Side-chain requirements for a nanobody against UPF0235 protein E2A64_00925

A binder at this site must cover nonpolar side chains, presented by strands and a neighbouring helix, while accommodating the charged groups around them. Burying the former is favorable, but taking water from the latter is costly unless a polar partner replaces it. The target is the UPF0235 protein E2A64_00925 of Hyphomicrobiales, and the binder is a nanobody, numbered sequentially along its chain. All structures and changes in binding described here come from computation, not experiment.

Target sequence: MTRLEGRIRFEVRLTPNAGRDEVSGLGEDADGKPHLKIRVTAIPEKGKANKALIALLSKSLRVPKGAIAIVSGETNRVKTLEIEGQPAEIETALNELVAG

Starting nanobody: QVQLVESGGGLVQAGGSLRLSCAASGNFYGWGTMGWYRQTPGSQRELVATIVLAGNRPAGNTNYVDSVKGRFTISGDNAKNTVYLQMSSLKPEDTAVYYCNLKGQADGSDELKNYWGQGTQVTVSS

This is the structural model for those sequences.
Amino acid sequence: MTRLEGRIRFEVRLTPNAGRDEVSGLGEDADGKPHLKIRVTAIPEKGKANKALIALLSKSLRVPKGAIAIVSGETNRVKTLEIEGQPAEIETALNELVAG
Amino acid sequence: QVQLVESGGGLVQAGGSLRLSCAASGNFYGWGTMGWYRQTPGSQRELVATIVLAGNRPAGNTNYVDSVKGRFTISGDNAKNTVYLQMSSLKPEDTAVYYCNLKGQADGSDELKNYWGQGTQVTVSS
């Protein structure tokens, strides 16, 4: 994840049409770059899966939906998200959510 | 800024076991991938196993090269900032220098940083 002024940027691998909504932990790409794995029950049509992704993260991290943006890869399985707020606080919340 | 120190290598008979340790020191935050690679003389380093970390804690998938599946286990201990490779059913072909590796965006940039230990020798005799 990347700390920016007033926000944090990270990658998500989204699996739509899943059995349940869940944050499934961290995965990695072929270069070893980590990403957050997320499953949603919503189908991958008309932004439904992206909307469910934002809703799940809003609830799990206790941040407003309006603070969460998909800044790249809206139609791709791997997406880049930004969350507005204090980067250290958001990082702590993300790490607690995935640590198990 | 991050330093990796491997330990636990040595000489072992075929069929035996060893536990490698990789202690990390320095400041690492965010998400990272820690792993073990091995190398024989004249060859490239080969991936052996990886584990994904959030800060210094295990937080995601493990991954193994096919030749070690079922024999090697990667794990972490967040209290000690240490990742382990438990090696069982060792074979002469497992003989190599084993390197600990940490990949991540530790400085808050988009640049993927790559840290290596100095290596520990594992020798499996028949």

At the outset, the nanobody's CDR1 lies against the target's nonpolar patch and helix, CDR2 meets the strand bearing L26 and E28, and CDR3 reaches the target's N-terminus. Each design is compared with the template, the best design so far, which is initially the starting sequence. Substitutions always refer to the binder.

1. The predicted binding outlook for G108->H, in CDR3, is neutral. The glycine forms a backbone hydrogen bond with target R3, whereas the histidine rests against that residue, and binder T33 loses its packing with target E28. The new contact may roughly offset the losses. The template is unchanged.

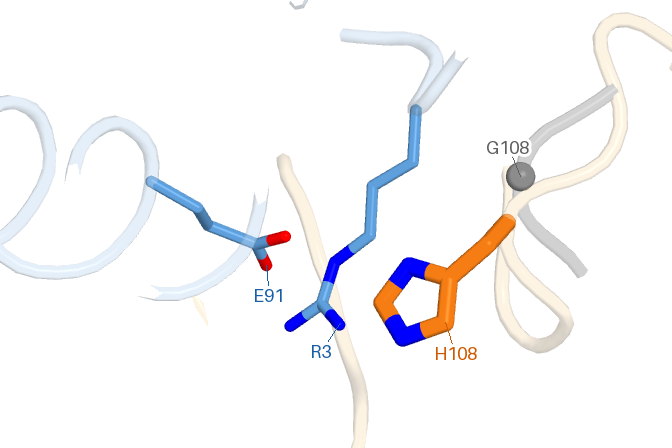
G108->H near target R3 and E91, with the old side chain gray, the new one orange and target residues blue. Throughout, dashed lines are the polar contacts of just the one model drawn; some don't hold up in repeat predictions, and the text doesn't count them.

2. T50->N, within CDR2, has a neutral influence on predicted binding and is not adopted. Threonine hydrogen-bonds to target E28, but asparagine finds no lasting partner. Binder T33 also loses its packing with E28, and framework N61 its bonds to target L26 and K37. These polar contacts seem dispensable, perhaps because water replaces them cheaply.

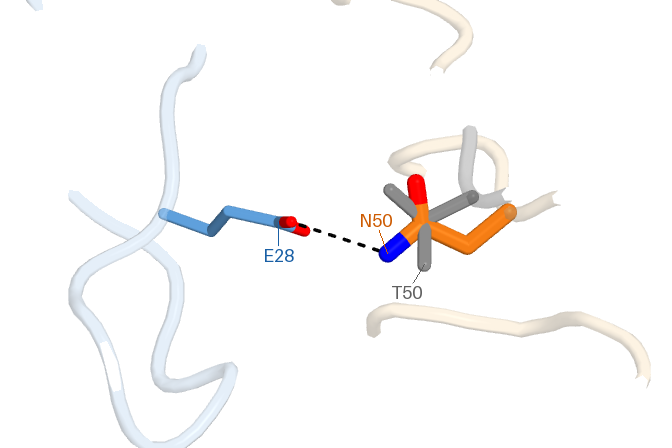
T50->N beside target E28.

3. Should the binder carry G30->D, T50->V and L53->Q, its affinity is expected to fall, and the template stands. No reliable complex is modelled. In the template, the G30 backbone bonds to target E91, T50 bonds to E28, and L53 grazes L26. An aspartate near E91 could be repelled, and valine lacks a hydroxyl, but the causes cannot be separated.

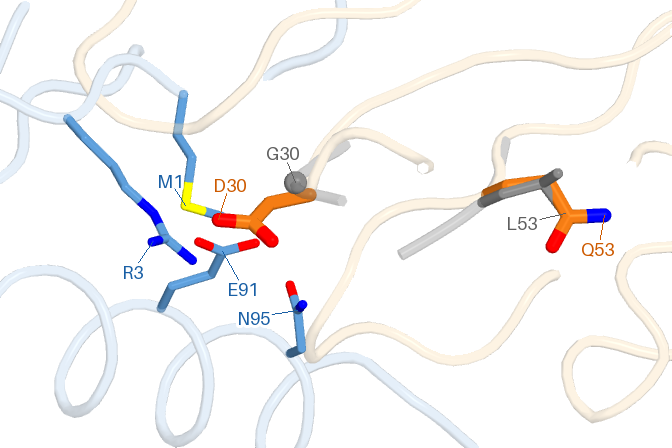
G30->D and L53->Q laid onto the template's pose, with target M1, R3, E91 and N95.

4. According to the prediction, G30->S, W31->T and S109->K make the binder worse at holding the target. The variant has no dependable placement and is discarded. G30 bonds to target E91 and S109 only skims T2, but W31 lies among target M1, F10, L26, P34, H35, L36 and L94 and hydrogen-bonds to N95. Threonine is probably too small for that space, although it is not tested alone.

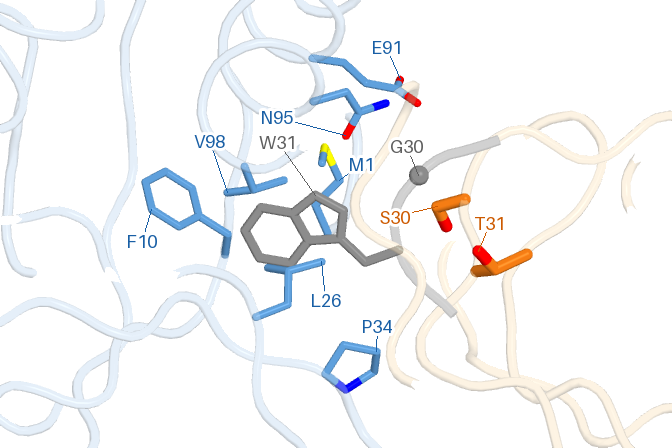
W31->T and G30->S on the template's pose, with target M1, F10, L26, P34, E91 and N95.

5. The computed effect of W31->K, A54->S and G108->Q on binding is negative, and the template is kept. Lysine brings charge to the tryptophan's nonpolar surroundings, serine alters a contact with target N95, and glutamine replaces the glycine bonded to R3. With no trustworthy complex to inspect, their shares of the loss are unknown.

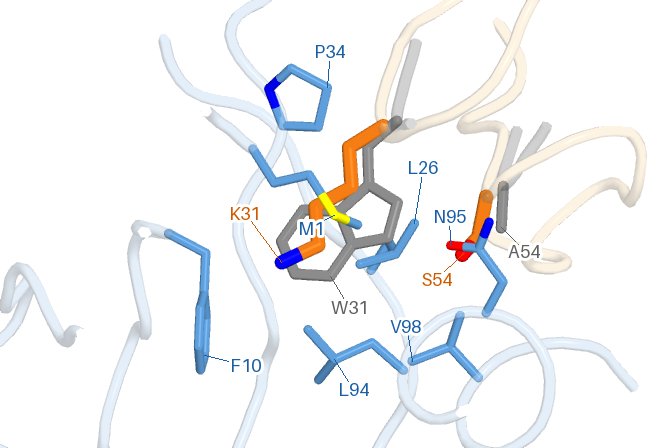
W31->K and A54->S on the template's pose, among target F10, L26, P34, L94 and N95.

6. G108->V against the template is a predicted tie, so glycine stays. The backbone bond to target R3 gives way to a glancing contact, while binder D110 gains contact with T2. In CDR2, A59 loses its bond to target L26 and its contact with V98, and nearby N61 bonds differently to the L26 backbone. Position 108 appears tolerant of added bulk.

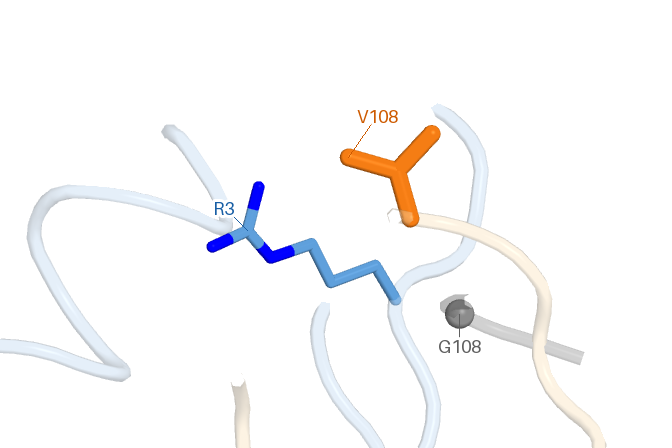
G108->V beside target R3, with the old binder laid onto the new pose.

7. For G32->D, T33->G and S109->F, the predicted outlook is negative. Binder G32 and S109 only brush target P34 and T2, respectively, whereas T33 hydrogen-bonds to target E28 and the backbone of target G32. Removing its hydroxyl while adding an acid next door may disturb CDR1, but the model cannot place this variant with confidence. The template remains.

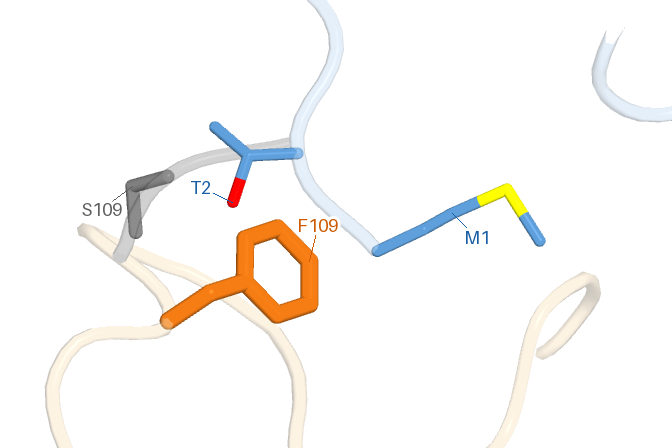
S109->F on the template's pose, near target M1 and T2.

8. W31->K alone, within CDR1, disfavors binding in the prediction and is rejected. No credible bound arrangement emerges, so this substitution could by itself account for the loss in design 5. A flexible, charged chain presumably cannot replace a broad indole ring that both covers nonpolar residues and bonds to target N95.

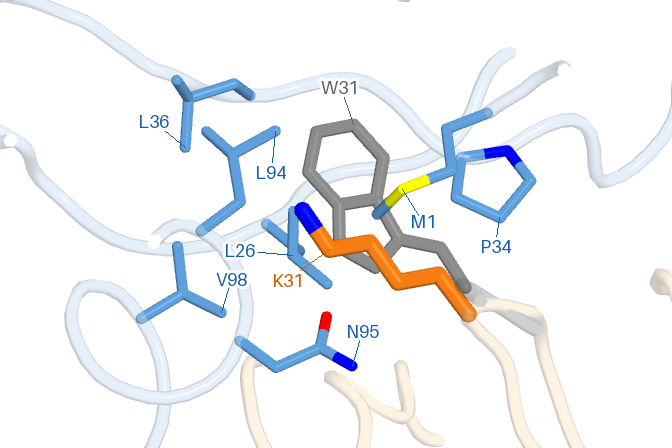
W31->K on the template's pose, with target M1, L26, P34, L36, L94 and N95.

9. Should the binder carry G32->Y, its affinity is predicted to rise, and this design becomes the template. Tyrosine, like glycine, makes only slight contact with target P34. The gains lie elsewhere: binder V52 now meets P34, K103 meets target G32, and L112 meets K33, although T33 loses its packing with E28. The ring may act indirectly, by settling neighbouring loops.

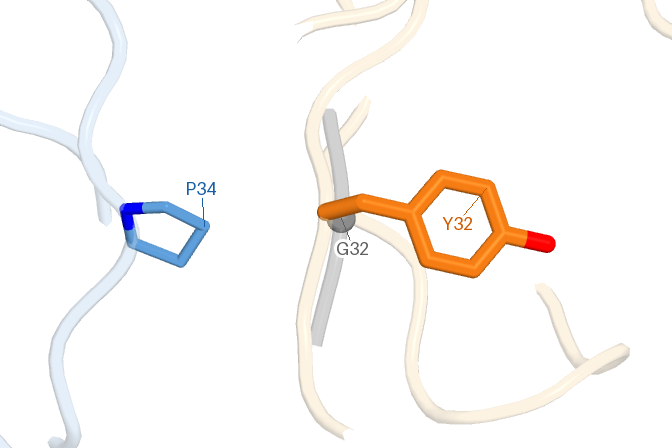
G32->Y beside target P34.

10. The prediction has Y32->G, S109->F and D110->N making the binder worse at holding the target, so Y32 stays. The reversion coincides with the loss of binder K103's contact with target G32. Phenylalanine loses the backbone bond that S109 makes to target T2. Asparagine still touches T2 but gives up the aspartate's hydrogen bond there and its salt bridge to R9. Each could contribute.

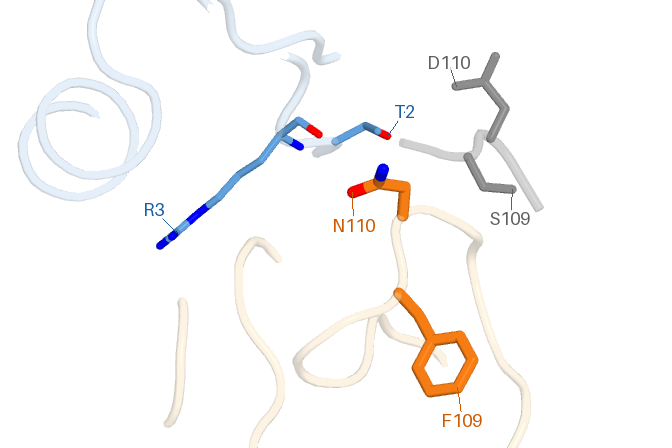
D110->N and S109->F near target T2 and R3, with the old binder laid onto the new pose.

11. The modelled effect of T33->K, V52->I and S109->G is neutral, leaving the template in place. Lysine trades a bond to the backbone of target G32 for a salt bridge with E28, which binder T50 releases. Isoleucine retains target L26 but not E28 or P34, and glycine loses the bond to T2. Binder R57 gains target A99, while K103 leaves G32. The charge pairing may compensate for the losses.

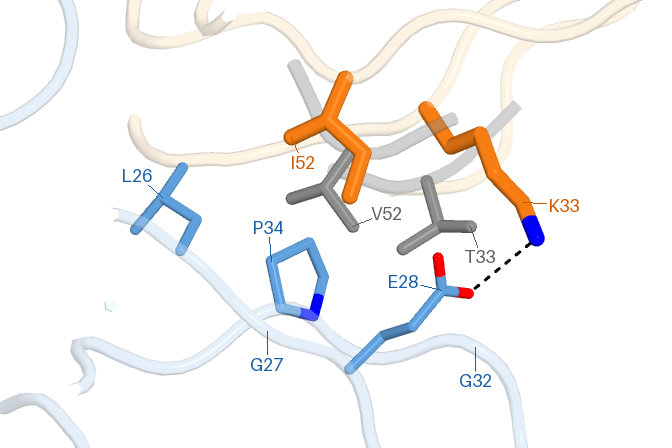
V52->I and T33->K with target L26, E28, G32 and P34.

12. G55->Y against the template gives a large predicted advantage to the template. This CDR2 glycine sits at the fringe of target N95, and with tyrosine the complex cannot be modelled reliably. The ring may crowd the helix, or the loop may need a backbone conformation that glycine alone adopts easily.

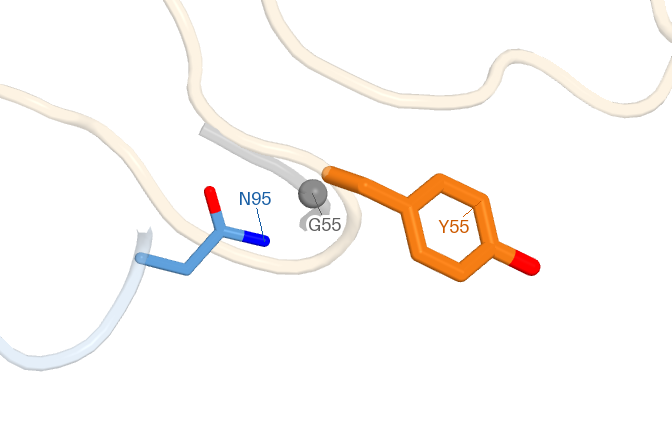
G55->Y near target N95.

13. The predicted outlook for Y29->H, in CDR1, is strongly positive, making it the new template. Tyrosine leans against target R3, whereas histidine hydrogen-bonds to R3 and contacts both R3 and E91. A compact ring able to donate and accept hydrogen bonds plausibly suits these opposite charges. CDR3 also gains: Q105 meets target M1, and the A106 and G108 backbones bond to T2.

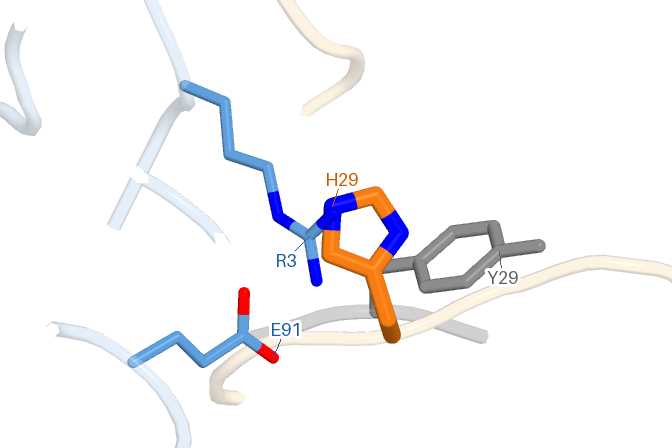
Y29->H with target R3 and E91.

14. N56->R, within CDR2, strongly disfavors modelled binding and is dropped. Neither residue holds a persistent target contact. In CDR3, the newly gained contacts of Q105, A106 and G108 disappear, while Q105 and D110 bond to target T2 and L112 meets D31. The contacts do not explain how this substitution causes so large a loss.

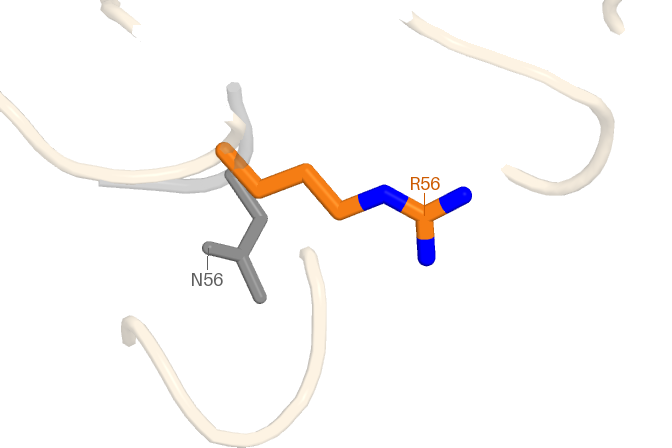
N56->R, with no target residue close enough to be drawn.

15. Should the binder carry F28->I, Q105->T and A106->P, its affinity is expected to fall sharply, and the template holds. Binder position 28 is off the interface with either residue. Threonine keeps the bond to the backbone of target M1 but loses the packing there. The backbones at 106 and 108 release target T2, and D107 leaves R3, suggesting a displaced CDR3.

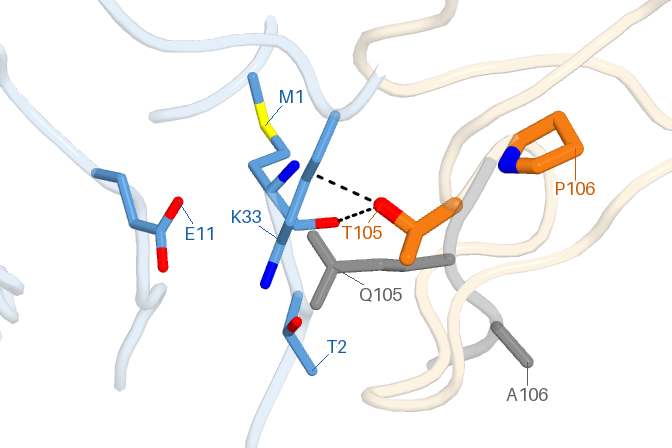
Q105->T and A106->P with target M1, T2, E11 and K33.

16. According to the prediction, F28->I, G104->I and A106->P make the binder better at holding the target, and all three enter the template. Neither isoleucine makes steady target contact. Here proline keeps the backbone bond to target T2, while binder K103 gains D31 and Q105 gains K33. Isoleucine and proline restrict the backbone and may together hold CDR3 in a suitable shape.

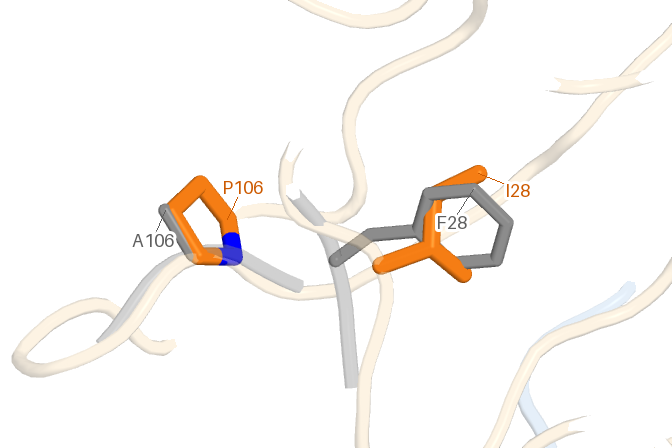
A106->P and F28->I, with no target residue within drawing distance.

17. The computed effect of D110->E is neutral, and aspartate is retained. Either acid forms the salt bridge with target R9, so charge seems to matter more than length. Nearby, binder Q105 shifts from target K33 to T2, and D107 bonds to the R3 backbone.

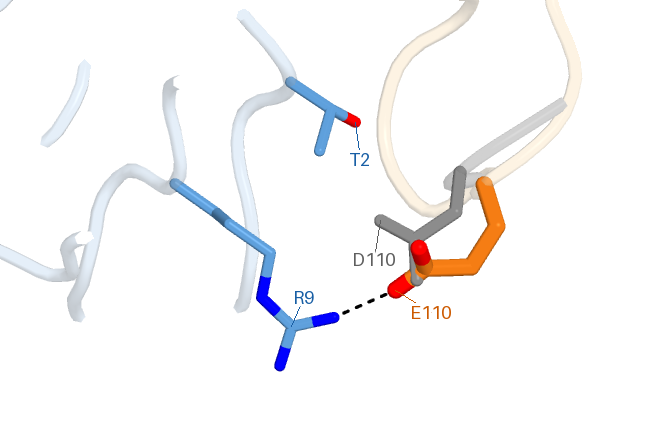
D110->E with target T2 and R9.

18. Comparing V52->F, K103->H and D110->Y with the template, the predicted advantage lies heavily with the template. Phenylalanine keeps target E28 but loses L26 and P34. Histidine scarcely reaches target D31 and leaves G32, and tyrosine forfeits the salt bridge to R9. Binder T33, T50 and A59 also lose hydrogen bonds. Excess bulk and lost charges are both plausible causes.

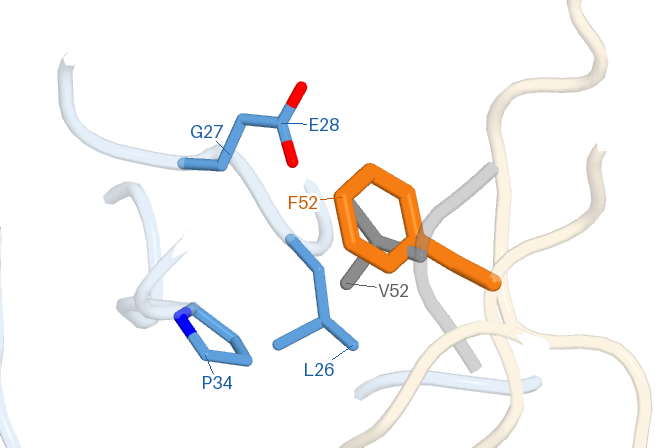
V52->F with target L26, G27, E28 and P34.

19. The predicted outlook for Q105->T is neutral, and glutamine stays. Its bond to the backbone of target M1 and its packing with M1 and K33 become light contacts with M1, T2 and K33, while binder D107 bonds to the R3 backbone. This variant differs from design 15 only by I104, which implicates that residue in sustaining the loop, at least alongside P106 and T105.

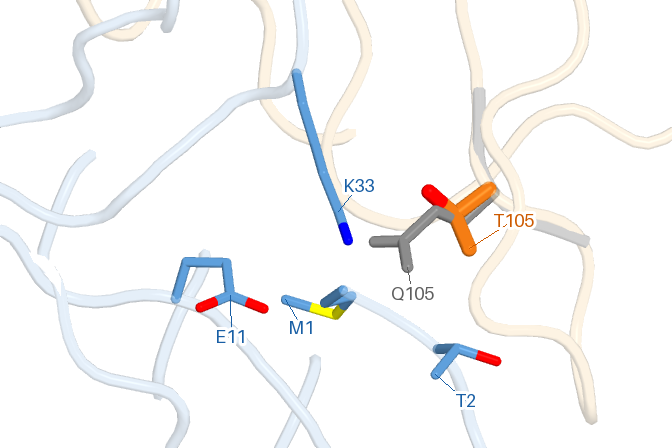
Q105->T with target M1, T2, E11 and K33.

The best design overall is design 16, carrying F28->I, Y29->H, G32->Y, G104->I and A106->P. Its interface is modelled with confidence, and it is predicted to bind far better than the starting nanobody.

Final nanobody: QVQLVESGGGLVQAGGSLRLSCAASGNIHGWYTMGWYRQTPGSQRELVATIVLAGNRPAGNTNYVDSVKGRFTISGDNAKNTVYLQMSSLKPEDTAVYYCNLKIQPDGSDELKNYWGQGTQVTVSS

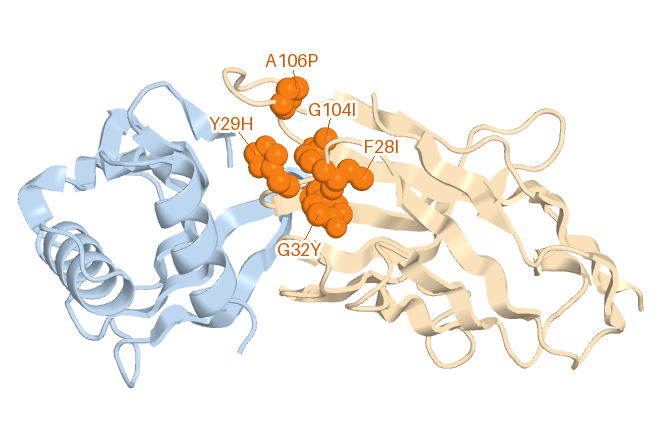
The final complex, with the target pale blue, the binder pale orange and side chains that differ from the start as orange spheres.

For this target, the predictions favor tryptophan at binder position 31, covering the nonpolar patch and bonding to N95, and histidine at 29, engaging both R3 and E91. Tyrosine at 32 appears to help indirectly. Along the target's L26 strand, the favored designs keep an aliphatic side chain at 52 and backbone bonds from A59 and N61, while the partners of target E28 can vary. In CDR3, they present backbone groups to target T2 and R3, apparently supported by I104 with P106, and an acid at 110 facing R9. Positions 105 and 108 tolerate the single substitutions tried.

The predictions disfavor lysine at 31, tyrosine at 55 and arginine at 56. On evidence from combined substitutions only, they also argue against a small residue at 31, an acid at 30 or 32, an aromatic ring at 52 and loss of the charges at 103 and 110.